# Tuning an antibody Fv against a BON domain protein

The target is a BON domain-containing protein from Paraburkholderia. Its binding site combines an extended, proline-rich loop with a folded surface of helices and strands bearing both hydrophobic and charged side chains.

Target sequence: MKNRYIPLLFALLAAQTLLSTTPTFAQPQAPQGASLPSLRDLKHPSPEDKQLIKAVRRKLSRTAGLNPSSVSVLAHNGIIVLTGTVPTQDEIGLATSAASQVPGVTSVIDKLTIRAPI

Starting antibody Fv: VH: EVQLVQSGAEVKKPGESLKISCKGSGYTFLFPMYGWVRQMPGKGLEWMGDILPVIDHITYSEKFKVQVTISADKSISTAYLQWSSLKASDTAMYYCARYISLTTRRGGILQQYWGQGTLVTVSS VL: DIVMTQTPLSLSVTPGQPASISCRSSQSLLDSQGNNYLHWYLQKPGQSPQLLIYKASNRASGVPDRFSGSGSGTDFTLKISRVEAEDVGVYYCSQDLNKIYTFGQGTKVEIK

The predicted pose of the binder on its target:
């Protein structure tokens, strides 16, 4: 008993590959003129970065509905990175919004994860 | 220019193992989040899971949780998708994507970058 | 998982005419901060998916302003004000509430 579906499957997948020669819309890019921090940049904060980290941590601790105890704050040249965990999706929005309001913050990068229920 | 480059097409037999890769070139200095998306022939997109390599945090779709392993090597900016034993039903295109979620005073911004796809064909 | 349902699944449009695609989620995608965790993607023939609209209504970088998104909670719409030949492909809605992604079935858009 012979099954002849393999040639049709390969032709369909190969056609998809062959048609991918010129994109019409550009893929999203990082903002021009503002480089994203490297891991090295975040491991070696400047005195200004350290001050900004402290200001963001104070803002997070004062934010109603947010438990910041498992949130880590990193900074480089006005860019904040939030890592660690929060209990709920809503707390991601609260944390990123609160951090973005701190004077000297230009953008907040969300690297938070949601703590699994116990 | 920011690019995600995936490993080449694979032709495999049922029961074989496979590890495919997705490498960010020269610009992935920040905590990248890499996601994997399956597209079966003639079908839609299915999110399989993602990884935040800096803390080795992996999230799987429940559908794929026991079928694949997601991993990364931070030192070479590469994410991996891996099968221990391929099935014919694993025949598909596999895309990687990189996410960056930014918030400014003006609101949130989501940026994504997609790899070119890796075609995996599993047949006996 | 949150189920995403698109209508129609196929759409044939005369060039220069508008197009509209609906997406419905099985639960609300709206958080207490007013964010809708709903995104739209285009996959052109033979290409990788690309982000068009994020958080219901925000155009991704490089996306033409003929694309717009609207809606909140469970009901969302993608509109193309004037369809061009380059807009052909499959459109997907997706959600990432609680950092878990699901996609709609896709809507194939063709030129008549």
């Amino acid at each position: 008993m012979k099954n002849r579906y393999i040639p049709l499957l390969f032709a369909l997948l190969a056609a998809q590959t062959l048609l991918s020669t010129t994109p019409t819309f550009a893929q999203p890019q990082a903002p021009q003129g503002a480089s994203l921090p490297s891991l090295r940049d975040l491991k070696h904060p400047s005195p200004e970065d350290k001050q900004l980290i402290k200001a963001v941590r104070r803002k997070l601790s004062r934010t109603a509905g947010l438990n910041p105890s498992s949130v880590s704050v990193l900074a480089h040249n006005g860019i904040i990175v939030l890592t660690g965990t929060v209990p709920t999706q809503d707390e991601i929005g609260l944390a990123t919004s609160a951090a973005s309001q701190v004077p000297g913050v230009t953008s907040v990068i969300d690297k938070l994860t949601i703590r699994a229920p116990i | 220019e920011v690019q995600l480059v995936q490993s080449g097409a694979e032709v495999k037999k049922p029961g074989e193992s496979l590890k495919i890769s997705c490498k960010g070139s020269g610009y992935t200095f920040l905590f990248p989040m890499y996601g994997w998306v399956r597209q079966m022939p003639g079908k839609g997109l299915e999110w399989m899971g993602d990884i935040l390599p800096v803390i080795d945090h992996i999230t799987y779709s429940e559908k794929f949780k026991v079928q694949v392993t997601i991993s990364a090597d931070k030192s070479i900016s590469t994410a991996y998708l891996q099968w221990s034993s391929l099935k014919a039903s694993d025949t598909a295109m596999y895309y990687c994507a990189r996410y960056i979620s930014l918030t400014t005073r003006r609101g949130g911004i989501l940026q994504q970058y997609w790899g070119q796809g890796t075609l995996v064909t599993v047949s006996s | 998982d949150i189920v995403m349902t698109q209508t129609p699944l196929s759409l044939s449009v005369t060039p220069g005419q508008p197009a509209s695609i609906s997406c419905r989620s099985s639960q609300s995608l709206l958080d207490s901060q007013g964010n809708n965790y709903l995104h739209w993607y285009l996959q052109k023939p033979g290409q990788s998916p690309q982000l068009l609209i994020y958080k219901a209504s925000n155009r991704a970088s490089g996306v033409p302003d003929r694309f717009s998104g609207s809606g909140s909670g469970t009901d969302f719409t993608l509109k193309i004000s004037r369809v061009e030949a380059e807009d052909v492909g499959v459109y997907y809605c997706s959600q990432d509430l609680n950092k878990i992604y699901t996609f709609g079935q896709g809507t194939k858009v063709e030129i008549k």

Binder residues are marked VH or VL and numbered sequentially along each chain. Structures and binding effects alike come from computation, not measurement. Each step mutates the current lead, initially the starting design, and only improvements are carried forward.

## Step 1: VH Met33Ser and VL Tyr37Asp

VH Met33 grazes target Lys111, while VL Tyr37 rests against target Gln89 and hydrogen-bonds to it. If we introduce serine and aspartate, respectively, does binding go down?

Yes, predicted binding drops. VH Ser33 still grazes the lysine, but VL Asp37 has no stable partner. Hydrogen bonds to target Ala30, Asp90 and Asp110 disappear, although one forms to Thr96. Losing the tyrosine's hold is a plausible cause, but neither mutation is tested alone.

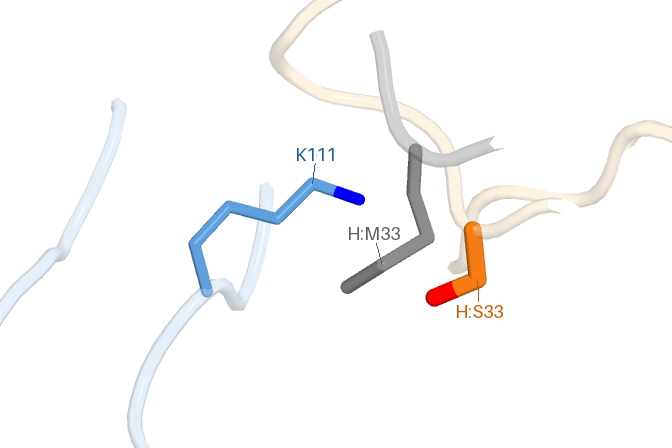
VH Met33Ser beside target Lys111, with the old side chain gray, the new one orange and the target blue. Here and below, any dashes link polar atoms that lie close in one sampled model; the text counts only contacts that most of the models share.

## Step 2: VH Arg105Ile

In CDR-H3, VH Arg105 hydrogen-bonds to the backbone of target Val102. Does isoleucine compromise binding relative to the current lead?

Yes, modelled binding weakens. VH Ile105 lies against target Ser100 and the pose shifts, gaining a salt bridge to target Lys111 but losing backbone hydrogen bonds at Asp110 and Lys111. Arginine's polar tip probably helps position the loop, a job a hydrocarbon side chain cannot take over.

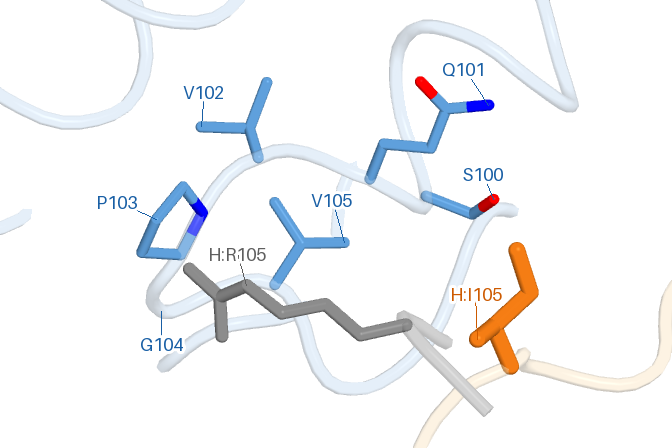
VH Arg105Ile with target residues Ser100 through Val105.

## Step 3: VH Phe31Leu and VL Tyr37Leu

VH Phe31 nestles among target Leu39, Leu42, Val81 and Lys111, and VL Tyr37 holds target Gln89. Does leucine at both positions leave binding better or worse?

Neither; predicted binding is about equal. VH Leu31 keeps contact with target Leu42 and a backbone hydrogen bond to Lys111. VL Leu37 still touches target Gln89, without the hydrogen bond. Smaller hydrophobic side chains apparently suffice.

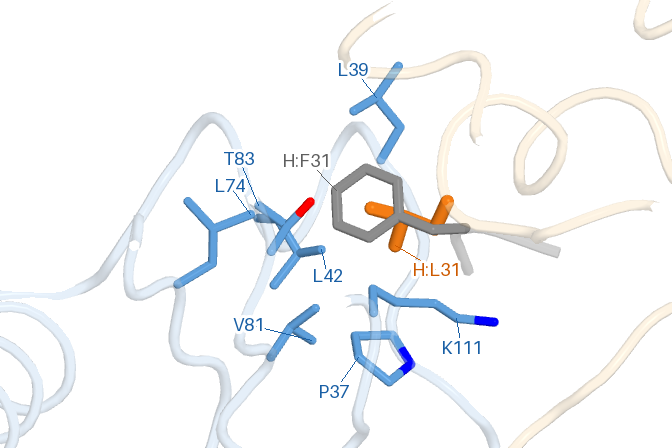
VH Phe31Leu among target residues including Leu39, Leu42, Val81 and Lys111.

## Step 4: VL Leu97Thr

VL Leu97, in CDR-L3, also leans on target Gln89. If we put threonine here, does binding fall?

No, it is predicted to hold steady. Threonine only brushes the glutamine, and VH Tyr113 loses its hydrogen bond to target Ala30. Neither contact seems essential.

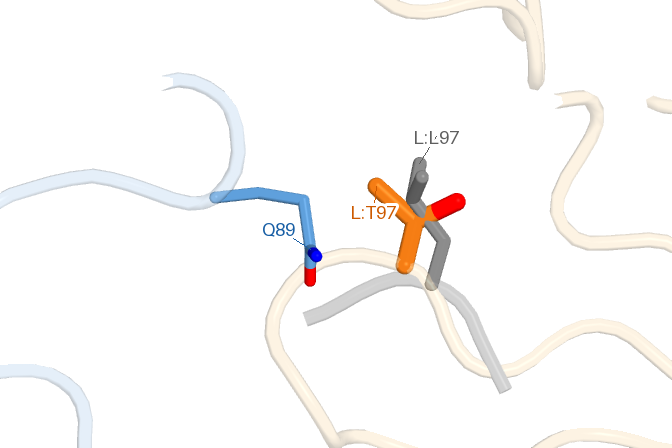
VL Leu97Thr beside target Gln89.

## Step 5: VH Tyr113Asn

VH Tyr113 lies along target Pro28 and Gln29 and hydrogen-bonds to the Ala30 backbone. Does asparagine weaken binding?

No, it matches the current lead in the prediction. The pose shifts and asparagine makes no lasting contact, suggesting that the tyrosine's grip on the extended loop is dispensable.

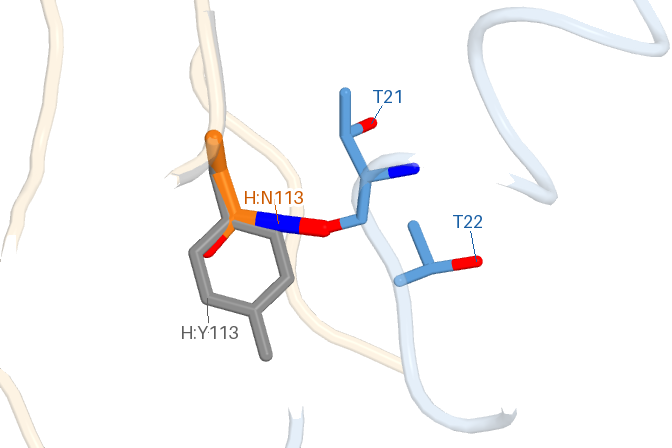
VH Tyr113Asn with target Thr21 and Thr22, the old binder overlaid on the new pose.

## Step 6: VH Gln111Ser

VH Gln111, in CDR-H3, touches target Ala30 and hydrogen-bonds to the Gln29 backbone. Is binding better or worse with serine?

Neither; computed binding is much the same. The shorter serine hardly reaches either residue, so the glutamine's contacts probably contribute little.

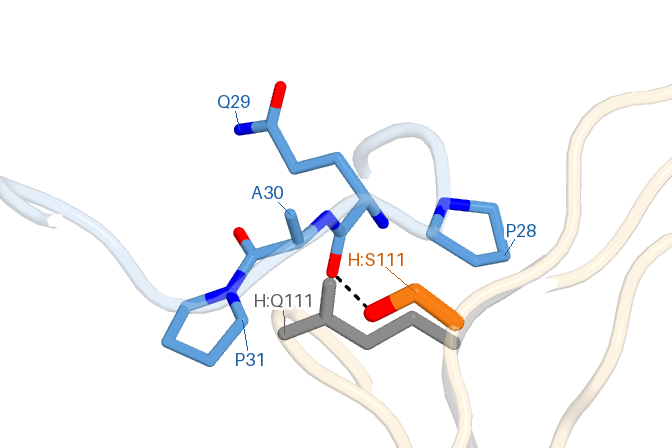
VH Gln111Ser with target Pro28 through Pro31.

## Step 7: VL Lys99Ala

In CDR-L3, VL Lys99 lies against target Ile92 and Ile114, forms a salt bridge with Asp110 and hydrogen-bonds to the Leu112 backbone. If we substitute alanine, does binding go down?

Yes, predicted binding drops sharply. The binder can no longer be placed reliably, so its new contacts are unknown. Lysine likely suits this spot because its hydrocarbon stem meets the isoleucines while its charged tip satisfies polar partners. Alanine lacks both reach and charge.

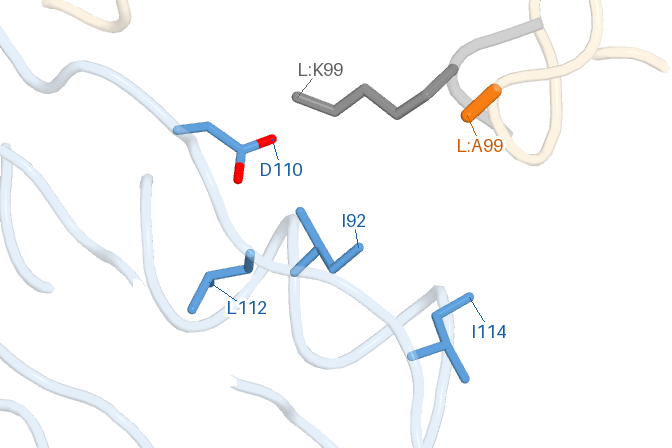
VL Lys99Ala with target Ile92, Asp110, Leu112 and Ile114.

## Step 8: VH Tyr113Ala

The current lead still has VH Tyr113 against target Pro28, Gln29 and Ala30. Does trimming it to alanine compromise binding?

No, modelled binding stays about level. Again the pose moves and the position loses steady contact, supporting the inference that the ring is optional.

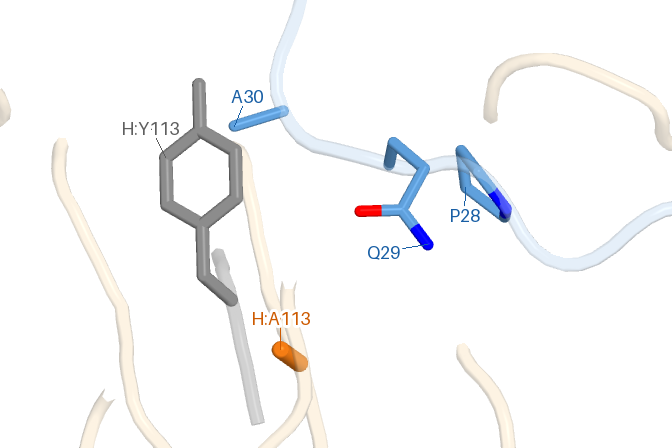
VH Tyr113Ala with target Pro28, Gln29 and Ala30.

## Step 9: VH Gln111Phe

VH Gln111 contacts target Gln29 and Ala30. Does phenylalanine leave binding stronger or weaker?

Neither; the prediction is about even. The ring covers target Gln29, Ala30 and Pro31 but gives up the hydrogen bond. Since serine fares similarly, this position appears fairly indifferent to size and polarity.

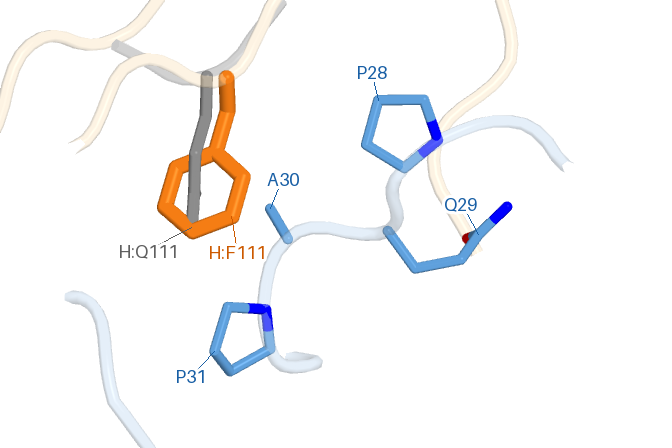
VH Gln111Phe with target Pro28 through Pro31.

## Step 10: VH Gln112Met

VH Gln112, in CDR-H3, only skims target Pro28. If we introduce methionine, does binding decline?

No, predicted binding rises, and this design becomes the current lead. Methionine also just skims the proline, while VL Gln33 gains packing and a hydrogen bond with target Ser97. The local contacts do not explain the gain, which may be indirect.

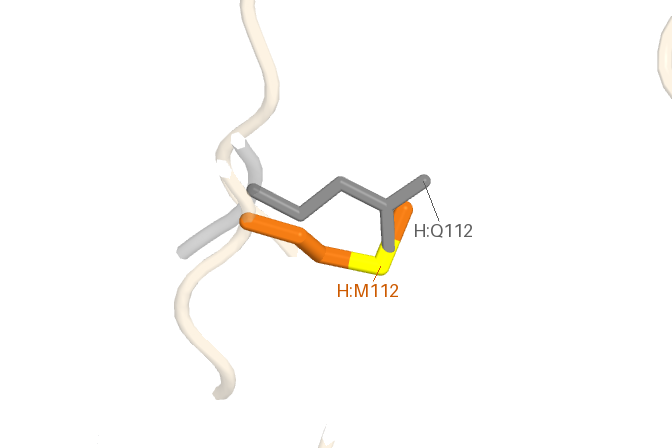
VH Gln112Met, with no target residue near enough to draw.

## Step 11: VH Thr28Asn and VH Met112Ala

VH Thr28, in CDR-H1, grazes target Gly33, and VH Met112 grazes target Pro28. Do asparagine and alanine, respectively, compromise binding?

No, the pair is predicted to match the current lead, which stays. VH Asn28 meets target Leu36 and hydrogen-bonds to the Pro37 backbone, while VH Ala112 has no stable contact. Either methionine itself is unnecessary or the new contacts offset its loss.

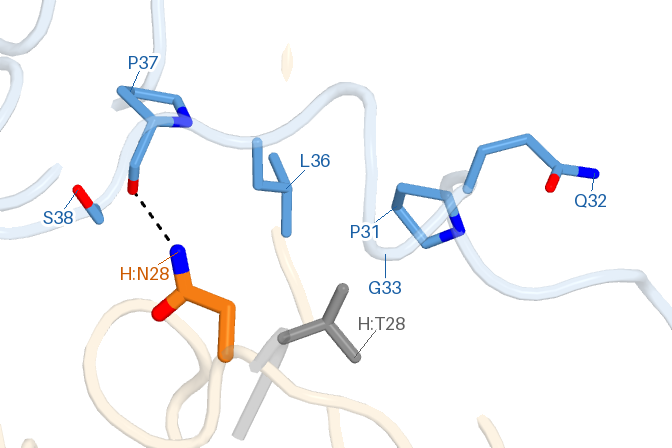
VH Thr28Asn with target residues including Gly33, Leu36 and Pro37.

## Step 12: VH Thr103Gly and VH Tyr113Thr

VH Thr103 touches target Thr96 and pairs backbone to backbone with Val108, while VH Tyr113 now rests on target Pro28. Do these two mutations leave binding better or worse?

Worse, in the prediction. VH Gly103 keeps the backbone bond but loses the packing, VH Thr113 has no lasting contact, and VL Gln33 stops packing against target Ser97. Earlier tolerance at VH position 113 points toward the glycine, which may loosen the loop, though it is not tested alone.

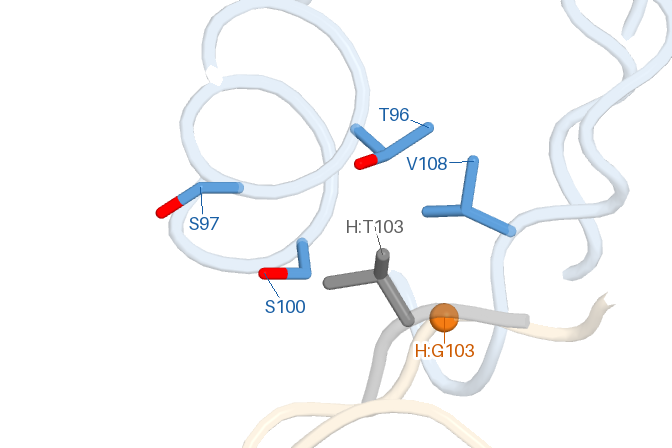
VH Thr103Gly with target Thr96, Ser97, Ser100 and Val108.

## Step 13: VH Thr28Ser and VH Met33Asp

VH Thr28 brushes target Gly33, and VH Met33 now has no steady partner. If we introduce serine and aspartate, respectively, does binding go down?

No, computed binding goes up, and both mutations join the current lead. VH Asp33 forms a salt bridge with target Lys111, while VH Ser28 merely grazes target Leu36. VH Tyr113 and VL Ser61 gain contacts with target Pro28. Charge pairing is the likeliest explanation, although the two mutations' effects cannot be separated.

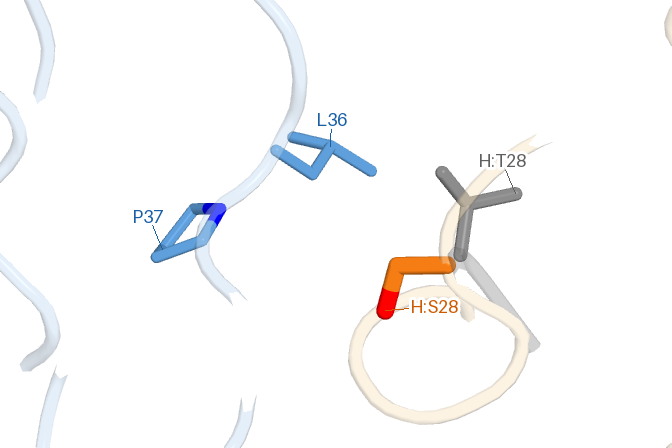
VH Thr28Ser with target Leu36 and Pro37, the old binder overlaid on the new pose.

## Step 14: VL Asn98Asp

VL Asn98, in CDR-L3, makes a backbone hydrogen bond to target Gln89 and sits against Ile114. Does aspartate compromise binding?

Yes, it is predicted to weaken it. The pose shifts, aspartate scarcely reaches target Gln89, and VL Tyr37 loses that residue too, although VH Phe31 gains contact with target Ile109. A negative charge may be unwelcome on a surface carrying target Asp90 and Asp110.

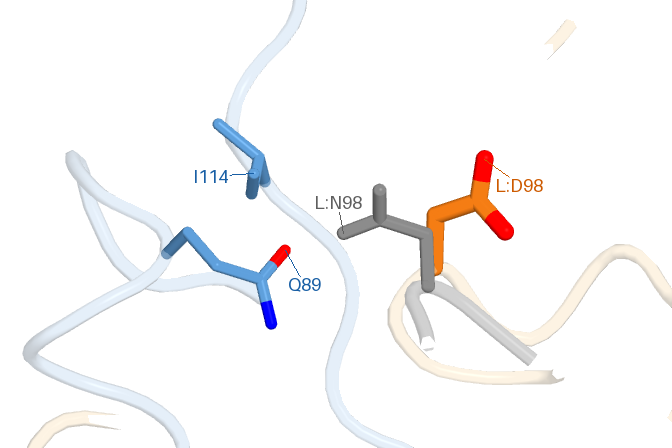
VL Asn98Asp with target Gln89 and Ile114.

## The resulting design

The best design carries VH Thr28Ser, VH Met33Asp and VH Gln112Met. It is predicted to bind better than the start, with moderate confidence in its modelled interface.

Final sequence: VH: EVQLVQSGAEVKKPGESLKISCKGSGYSFLFPDYGWVRQMPGKGLEWMGDILPVIDHITYSEKFKVQVTISADKSISTAYLQWSSLKASDTAMYYCARYISLTTRRGGILQMYWGQGTLVTVSS VL: DIVMTQTPLSLSVTPGQPASISCRSSQSLLDSQGNNYLHWYLQKPGQSPQLLIYKASNRASGVPDRFSGSGSGTDFTLKISRVEAEDVGVYYCSQDLNKIYTFGQGTKVEIK

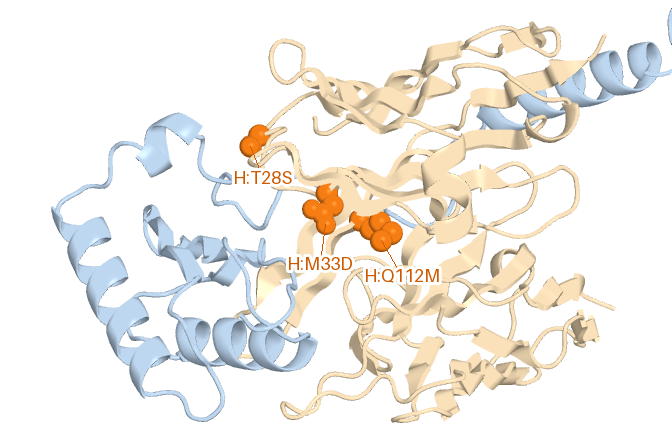
The final complex, with the target pale blue, the binder pale orange and the changed side chains as orange spheres.

## What this target wants

Above all, the predictions favor lysine at VL 99, long and positive, facing target Asp110. They also favor arginine at VH 105, neutral asparagine at VL 98 and, for unclear reasons, methionine over glutamine at VH 112. Paired mutations suggest aspartate at VH 33 opposite target Lys111 (tested with VH Ser28), threonine at VH 103, and aromatic or leucine side chains at VH 31 and VL 37.

VH 111, VH 113 and VL 97 tolerate the replacements tried. The predictions argue against removing the VL 99 lysine, putting isoleucine at VH 105 or placing an acid at VL 98, and less certainly against an acid at VL 37 or glycine at VH 103.